The target is an AP2 domain-containing protein from an unclassified Sarcina, possibly a single domain of it.

Target sequence: MTAKELQKYFKDHLVPSRLYNMKGGHHKNRICLGWDKNRQEWEVYYSEGKAKIGLMQFDNESEACQRMKEEVSTVMELIYGLKIVS

Starting binder sequence: MEEFFKNMSEEEFRRRLRELIRRFFELLEENRKEGKAERNEEVFEAYLRLAKQLIRGYYRARGRDSEEGVRLIEIVMRIAFREFEDEEEEERRQ

Computed backbone of the complex, before any changes:
Amino acid sequence: MTAKELQKYFKDHLVPSRLYNMKGGHHKNRICLGWDKNRQEWEVYYSEGKAKIGLMQFDNESEACQRMKEEVSTVMELIYGLKIVS
Amino acid sequence: MEEFFKNMSEEEFRRRLRELIRRFFELLEENRKEGKAERNEEVFEAYLRLAKQLIRGYYRARGRDSEEGVRLIEIVMRIAFREFEDEEEEERRQ
């Protein structure tokens, strides 16, 4: 799974765009997918101010995308009551 | 206590987590109506602790590590609190 495929998945399931960010950095209050050039690793985290809350690191894009999909899907189920994972 | 968690289905576990978040929102709304928003952080910390306890109970009863679930529920609760604050701000503009 690539980041482009994951973004299409979120759009197809009507995930509000304010919940996620595919471009890393410190985009406020979103679950983020990023790339760390220094460590050569993919990152998944919740951005809050300058903090990366719950940071997880992955060797490949597919594992990072799968983790991000799980995190966003959990938010959709627990906060909005909508199951989007099959 | 352990038997309680061992007999809990995954569906019931998820339902109880949703219920905790719903009750969290209800208490925040009550605080808003009573002008007691200064209590919101205390409610957040209390409900985060309850959610972590539920997750730990569920996974430990199955001999599984709960750390990933505990980490994820903090993200979920932070998003929930932010969503409430954003909705409150929007309503005041109207």
């Amino acid at each position: 799974m690539t980041a482009k495929e994951l973004q299409k998945y979120f759009k197809d399931h009507l995930v509000p765009s304010r919940l996620y960010n595919m471009k890393g950095g410190h985009h406020k209050n979103r679950i983020c997918l990023g790339w760390d050039k220094n460590r050569q690793e993919w990152e998944v985290y919740y951005s809050e101010g300058k903090a990366k809350i719950g940071l997880m690191q992955f060797d490949n894009e597919s594992e990072a995308c799968q983790r991000m999909k799980e995190e966003v899907s959990t938010v959709m189920e627990l906060i909005y009551g909508l199951k989007i994972v099959s | 206590m352990e038997e309680f968690f061992k007999n809990m289905s995954e569906e019931e576990f998820r339902r109880r987590l949703r219920e905790l978040i719903r009750r969290f929102f209800e208490l925040l709304e009550e605080n808003r109506k009573e002008g007691k928003a200064e209590r919101n952080e205390e409610v957040f910390e209390a409900y985060l602790r309850l959610a972590k306890q539920l997750i730990r109970g569920y996974y430990r009863a199955r001999g599984r590590d709960s750390e990933e679930g505990v980490r994820l529920i903090e993200i979920v609760m932070r998003i929930a609190f932010r969503e409430f604050e954003d909705e409150e701000e929007e309503e005041r503009r109207q």

All structures and binding outcomes here are computational predictions, not measurements.

## Trial 1: R82A/E85L

In the starting design, the first incumbent, binder R82 rests against target N29, while E85, also on helix 4, has no steady target contact. The substitutions neither help nor hurt predicted binding and are not kept. A82 still reaches N29, and binder D86 gains a salt bridge with target K28. Neither original side chain appears essential.

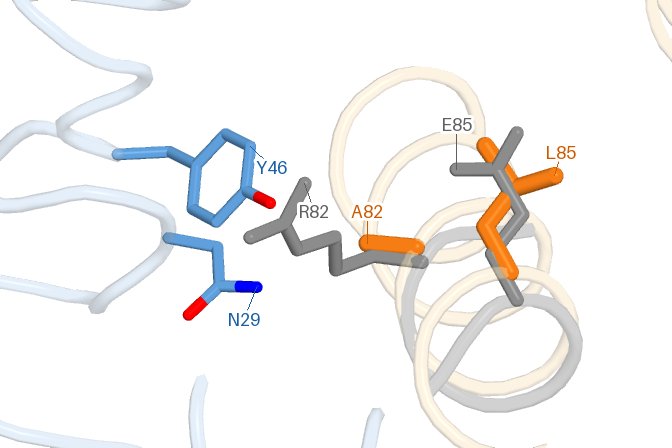
R82A/E85L beside target N29 and Y46, with old side chains gray, new ones orange and target residues blue. Dashes in these pictures mark polar contacts in a single prediction; the text goes by what most predictions agree on, which may be fewer bonds.

## Trial 2: I79V/A80F

On helix 4, binder I79 sits among target I31, Y46, V75 and I79, and binder A80 meets target I79. In silico, I79V/A80F should sharply lower affinity, so the incumbent stays. No reliable bound arrangement emerges. Valine may underfill the hydrophobic patch, or phenylalanine may crowd it.

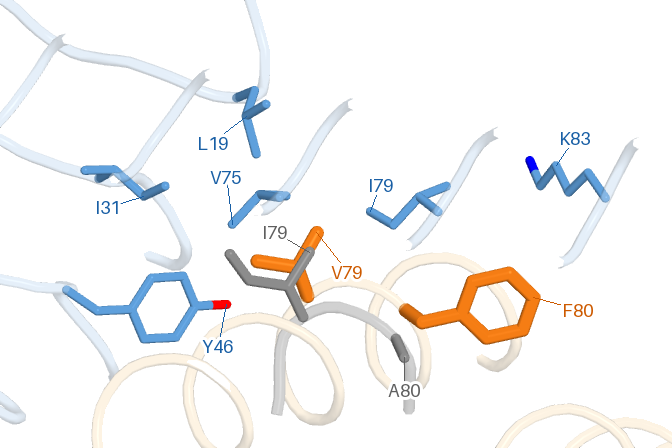
I79V/A80F with target L19, I31, Y46, V75, I79 and K83.

## Trial 3: R71E

Binder R71, on helix 4, lies against target loop residue G54. With R71E, the complex is predicted to form far less readily, and the substitution is dropped. The binder can no longer be placed with confidence. The G54 contact alone does not explain this, but the reversed charge may be repelled by acidic target residues such as E71.

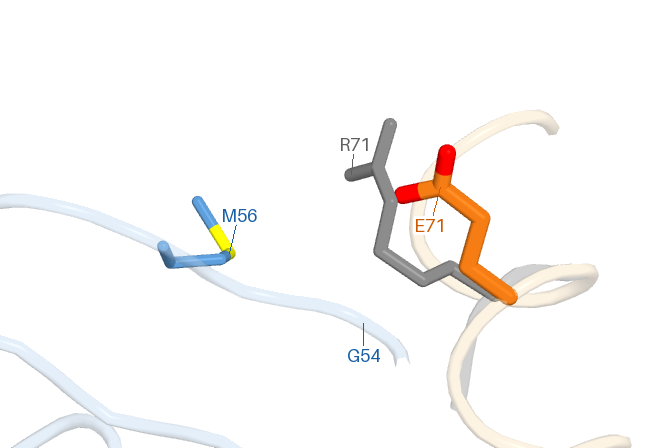
R71E laid onto the incumbent's pose, with target G54 and M56.

## Trial 4: E68Y

Binder E68, on helix 4, forms a salt bridge with target R67 and lies near the like charge of target E70. E68Y badly hurts predicted binding and is discarded. Tyrosine still leans on R67 but cannot pair with its charge, suggesting that the salt bridge is worth more than relief from E70.

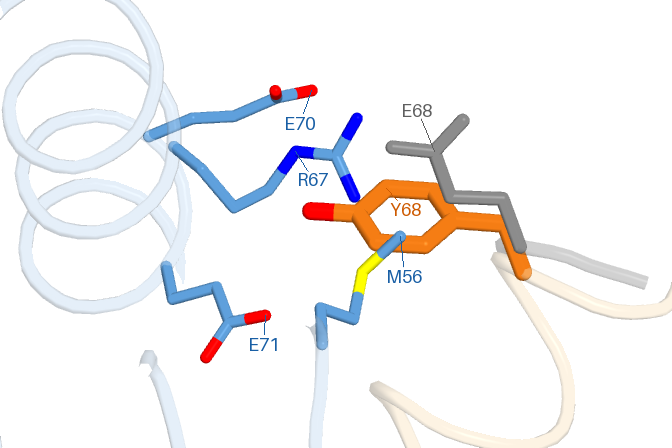
E68Y with target M56, R67, E70 and E71.

## Trial 5: R18L/V76F

Binder R18, on helix 2, pairs with target E77 and touches L78. Binder V76, on helix 4, nestles against target V75, L78 and I79. Computed affinity falls steeply with R18L/V76F, and the incumbent stands. There is no dependable pose to inspect. A lost salt bridge, an oversized ring in a snug site, or both could be responsible.

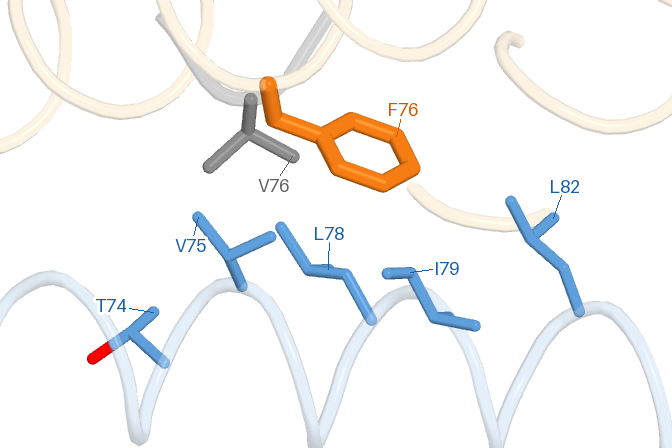
V76F with target T74, V75, L78, I79 and L82.

## Trial 6: E68D/L72Q

Binder E68 pairs with target R67, and L72, a turn along helix 4, lies on target E71 and T74. With E68D/L72Q, the complex is expected to form more readily, and this variant becomes the incumbent. D68 keeps the salt bridge and remains near target E70, while Q72 grazes target R67, E70, E71 and T74. Glutamine may suit this polar surface better than leucine, though neither substitution is tested alone.

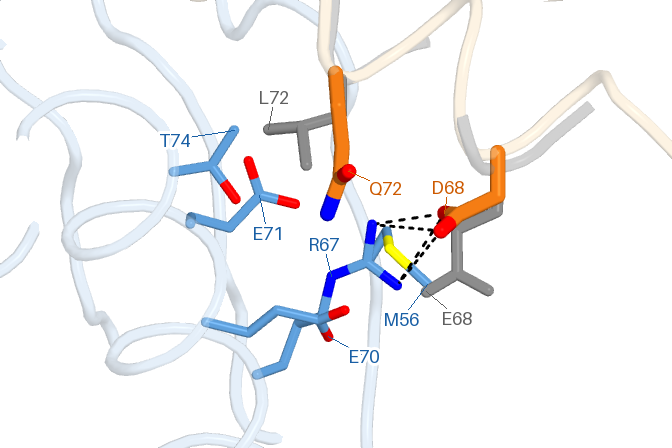
E68D/L72Q with target M56, R67, E70, E71 and T74.

## Trial 7: R14Y/R82L

Binder R14, on helix 2, makes a salt bridge with target E77, and binder R82 touches target N29. Predicted binding suffers greatly with R14Y/R82L, which is not kept. Y14 lies against target E77 and L78 without the salt bridge, and L82 still meets N29. Binder R78 gains target I53, but binder R18 and F25 lose their packing against target E77 and I79, respectively. A loosened helix 2 is a plausible cause, although R82L may contribute.

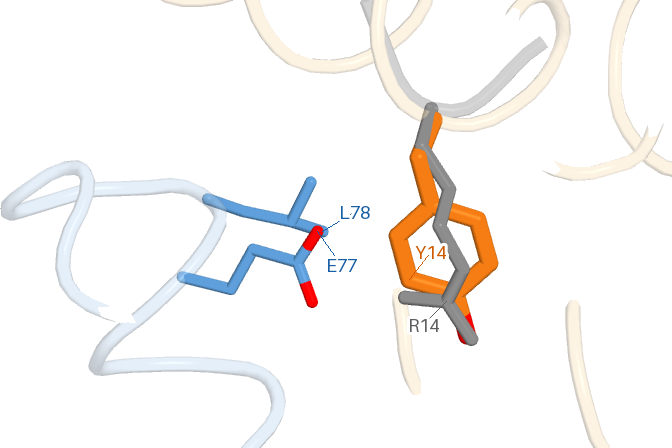
R14Y with target E77 and L78.

## Trial 8: I21M/D68Q

Binder I21, on helix 2, rests on target L78, while binder D68 pairs with target R67. In silico, I21M/D68Q should lower affinity, leaving the incumbent in place. M21 only brushes target L78 and I79, and Q68 holds R67 by a hydrogen bond instead of a salt bridge. Binder R14 and R18 also lose packing around target E77 and L78. Both poorer fit and the missing charge may matter.

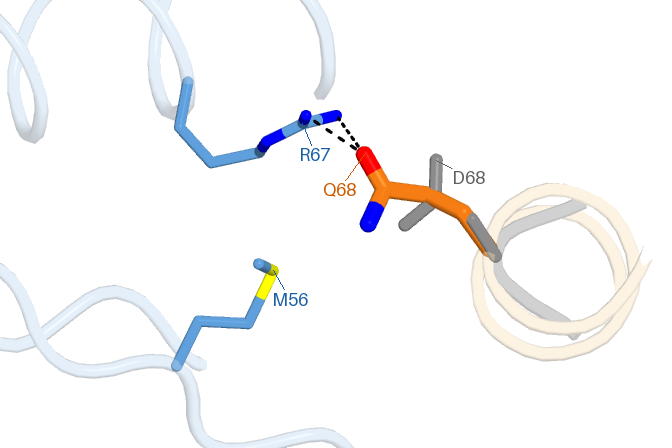
D68Q with target M56 and R67.

## Trial 9: Q72M/I79T

Binder Q72 skims the polar surface around target T74, and binder I79 fills the patch formed by target I31, Y46, V75 and I79. With Q72M/I79T, the modelled complex forms far less readily, and both substitutions are dropped. The binder has no trustworthy placement. Burying threonine's hydroxyl among hydrophobic groups could be costly, but its effect cannot be separated from methionine's.

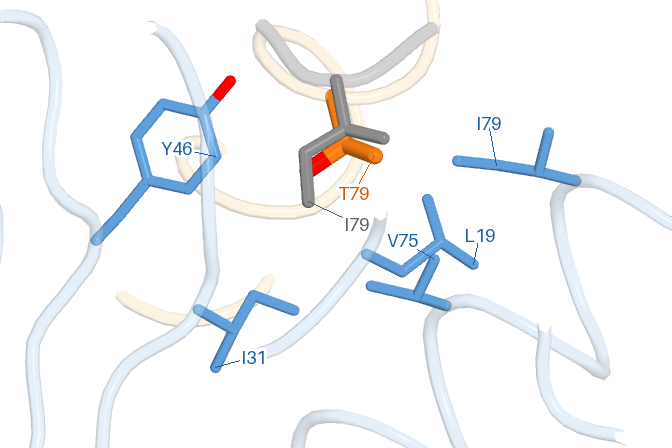
I79T with target L19, I31, Y46, V75 and I79.

## Trial 10: A80L

The methyl group of binder A80 sits against target I79. A80L severely hurts predicted binding and is rejected. Leucine makes only glancing contact with target I79, L82 and K83, and the binder shifts. Its R18 and I21 now reach target L82 and its Q72 settles on target T74, but its R14 and L17 lose target E77 and L78, respectively. Position 80 seems to lack room for a large side chain.

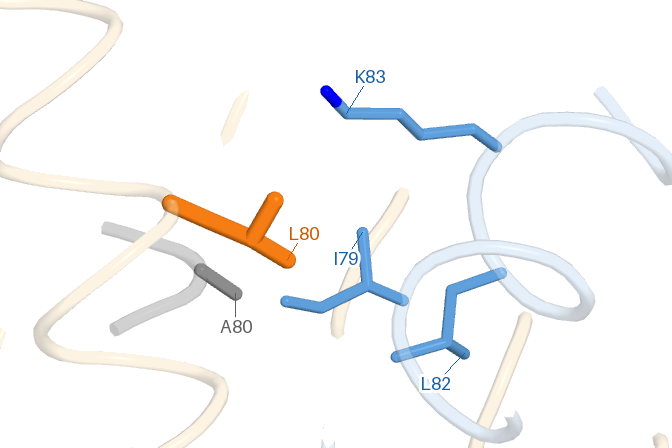
A80L with target I79, L82 and K83.

## Trial 11: R78D

Binder R78, on helix 4, lies along target Y46 and forms a salt bridge with E48, both strand residues. R78D is predicted to lower affinity greatly, so the incumbent remains. The prediction yields no convincing pose. Aspartate is probably too short to cover Y46, and it would face E48 with a like charge.

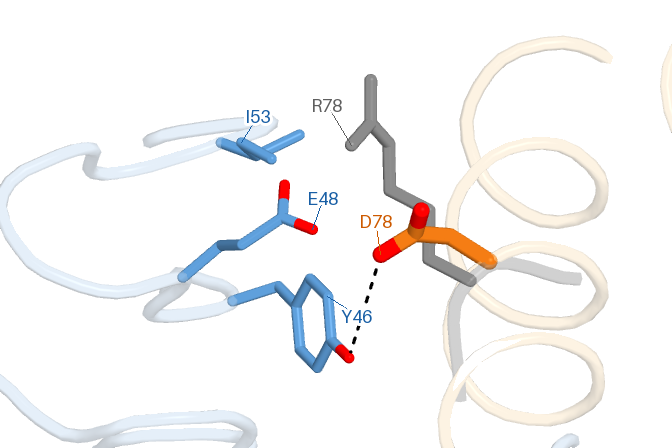
R78D with target Y46, E48 and I53.

## Trial 12: Q72L/R78A

Binder Q72 lightly contacts target R67, E70, E71 and T74, while binder R78 engages target Y46 and E48. With Q72L/R78A, the complex is expected to form much less readily, and the pair is discarded. The restored leucine meets target E71, and A78 still touches Y46 but cannot pair with E48. Losing that salt bridge is a likely cost, perhaps compounded by losing glutamine.

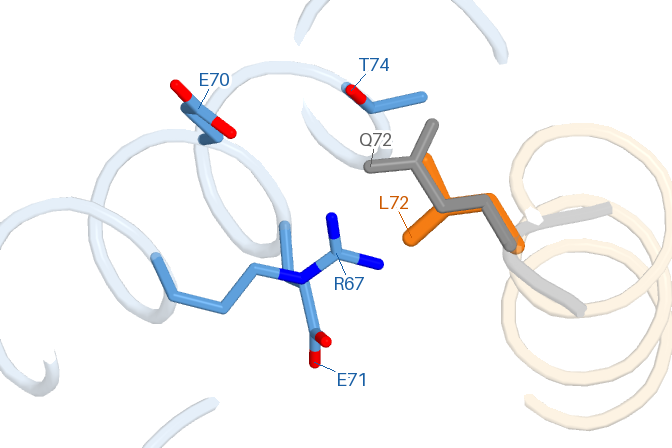
Q72L with target R67, E70, E71 and T74.

## Trial 13: E83I

Binder E83, on helix 4, makes a salt bridge with target R18 and a hydrogen bond with target Y80. E83I helps predicted binding and joins E68D/L72Q in the new incumbent. Isoleucine fits against target R18, I79 and Y80. Binder D86 takes over the salt bridge with target R18, and binder R78 adds contact with target I53. The gain probably comes from extending the hydrophobic interface while a neighbor satisfies the target's charge.

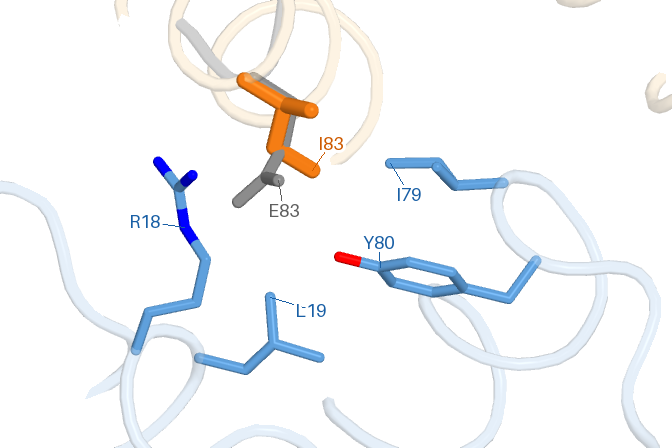
E83I with target R18, L19, I79 and Y80.

## Trial 14: R78Y/A80Y

Binder R78 now contacts target Y46, E48 and I53, and binder A80 abuts target I79. In silico, R78Y/A80Y should cut affinity drastically, and neither substitution is kept. No bound geometry is predicted with confidence. Tyrosine cannot replace the charge at 78 and is likely too large at 80, in line with the earlier single substitutions.

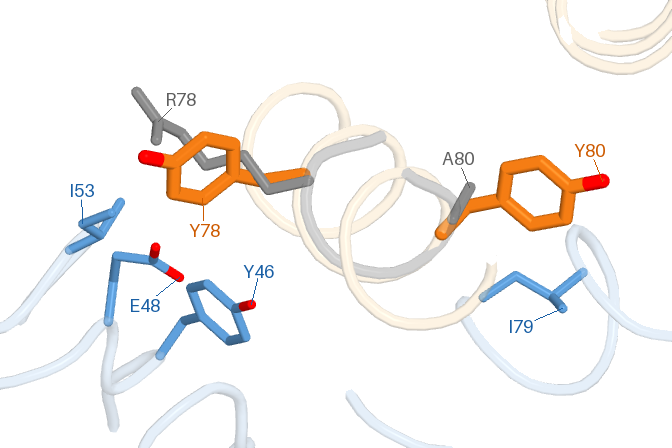
R78Y/A80Y with target Y46, E48, I53 and I79.

## Trial 15: R18H/I79V

Binder R18 lies across target E77 and L78, forming a salt bridge with E77, and binder I79 occupies the hydrophobic patch around target V75. With R18H/I79V, the complex is predicted to form less readily, so the incumbent holds. Both new residues keep their neighbors, but the salt bridge disappears and binder L17 leaves target L78. New contacts from binder E74 to target I53 and binder V76 to target V75 apparently do not compensate.

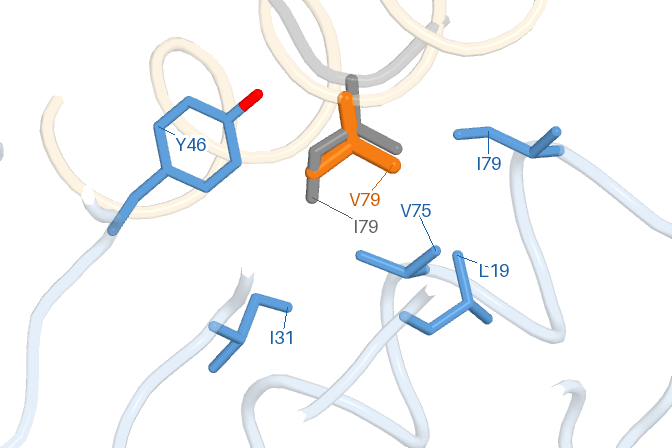
I79V with target L19, I31, Y46, V75 and I79.

## Trial 16: R18H/R82A

Binder R18 engages target E77 and L78, and binder R82 rests on target N29. R18H/R82A hurts predicted binding and is set aside. H18 and A82 touch the same partners, without the salt bridge to E77. Binder L17 loses target L78, and binder I79 trades target I31 and I79 for L19. R82A was part of a neutral pair in trial 1, which makes histidine the likelier cause.

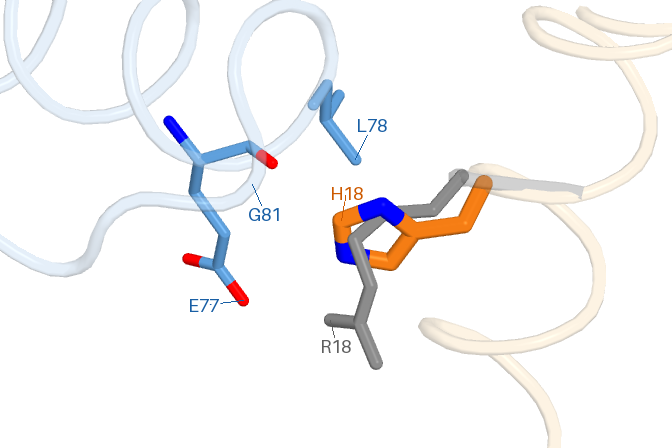
R18H with target E77, L78 and G81.

## Trial 17: R18H

Only binder R18, the partner of target E77 and L78, changes here. In silico, R18H should lower affinity, and it is not kept. Histidine touches both residues but forms no salt bridge. Binder L17 again loses target L78, although binder V76 gains target V75. The shorter, mostly neutral side chain seems a poor substitute for arginine, and could account for the previous two results.

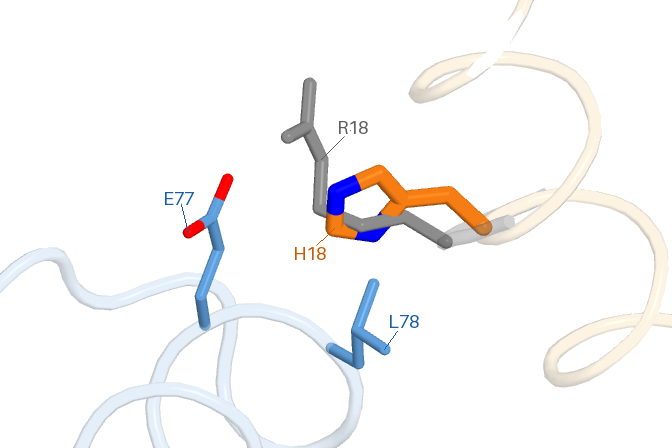
R18H with target E77 and L78.

## Trial 18: I21D/A80G

Binder I21 and A80 cover target L78 and I79, respectively. With I21D/A80G, the complex is expected to form far less readily, and the incumbent stays. D21 has no lasting target contact, and G80 scarcely reaches target I79. Binder L17 and R18 lose target L78, and binder F25 loses target I79, while binder E74 gains target I53. Aspartate probably disrupts the hydrophobic face of helix 2, and glycine may weaken helix 4.

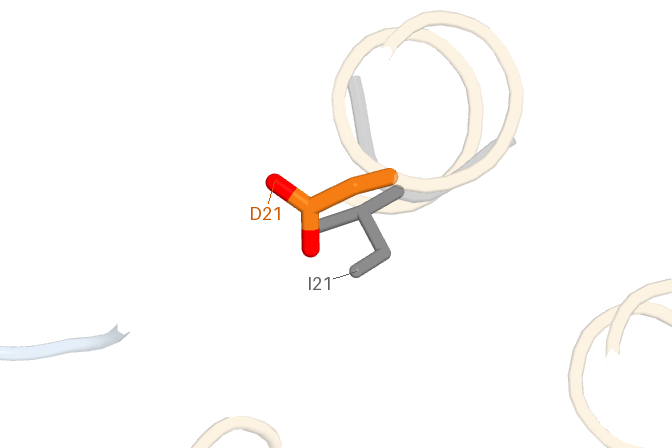
I21D with the incumbent laid onto the new pose, and no target residue near enough to draw.

## Final design

The best design carries E68D/L72Q/E83I. It is predicted to bind better than the starting design, and its interface is modelled with confidence. In that structure, binder Q72 forms a hydrogen bond with target T74. Binder R71 touches target M56, forms a hydrogen bond with the backbone of target G54 and pairs with target E71, which may explain the result of R71E.

Final binder sequence: MEEFFKNMSEEEFRRRLRELIRRFFELLEENRKEGKAERNEEVFEAYLRLAKQLIRGYYRARGRDSEDGVRQIEIVMRIAFRIFEDEEEEERRQ

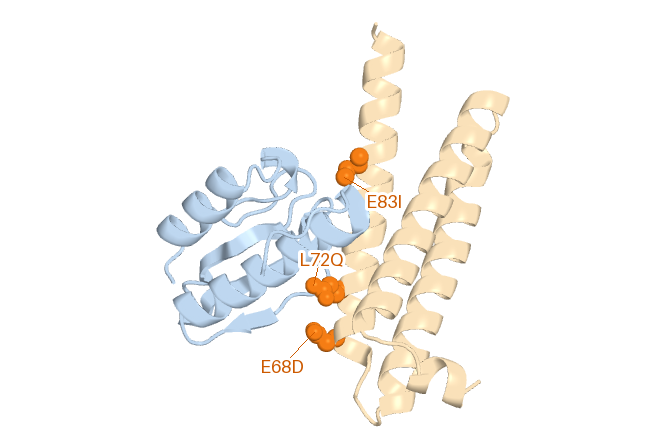
The whole final complex, with the target pale blue, the binder pale orange and the E68D/L72Q/E83I side chains as orange spheres.

## What the predictions favor

The predictions favor a closely fitted hydrophobic center. Binder L17, I21 and F25 on helix 2, with V76 and A80 on helix 4, cover target L78 and I79, while binder I75 and I79 cover target I31 and Y46. Isoleucine at binder position 83 extends this surface, with binder D86 pairing with target R18.

Around that center, they favor complementary charges: binder arginines at 14 and 18 for target E77, at 71 for target E71 and at 78 for target E48, plus an acid at 68 for target R67. Aspartate at 68 and polar glutamine at 72 are supported as a pair. Binder positions 82 and 85 appear more tolerant.

The clearest things to avoid in the binder are removing the charge at 18 or 68, reversing it at 71 or 78, and adding bulk at 80. On the evidence of paired substitutions only, the predictions also disfavor uncharged residues at 14 or 78, a large ring at 76, and polar residues at 21 or 79.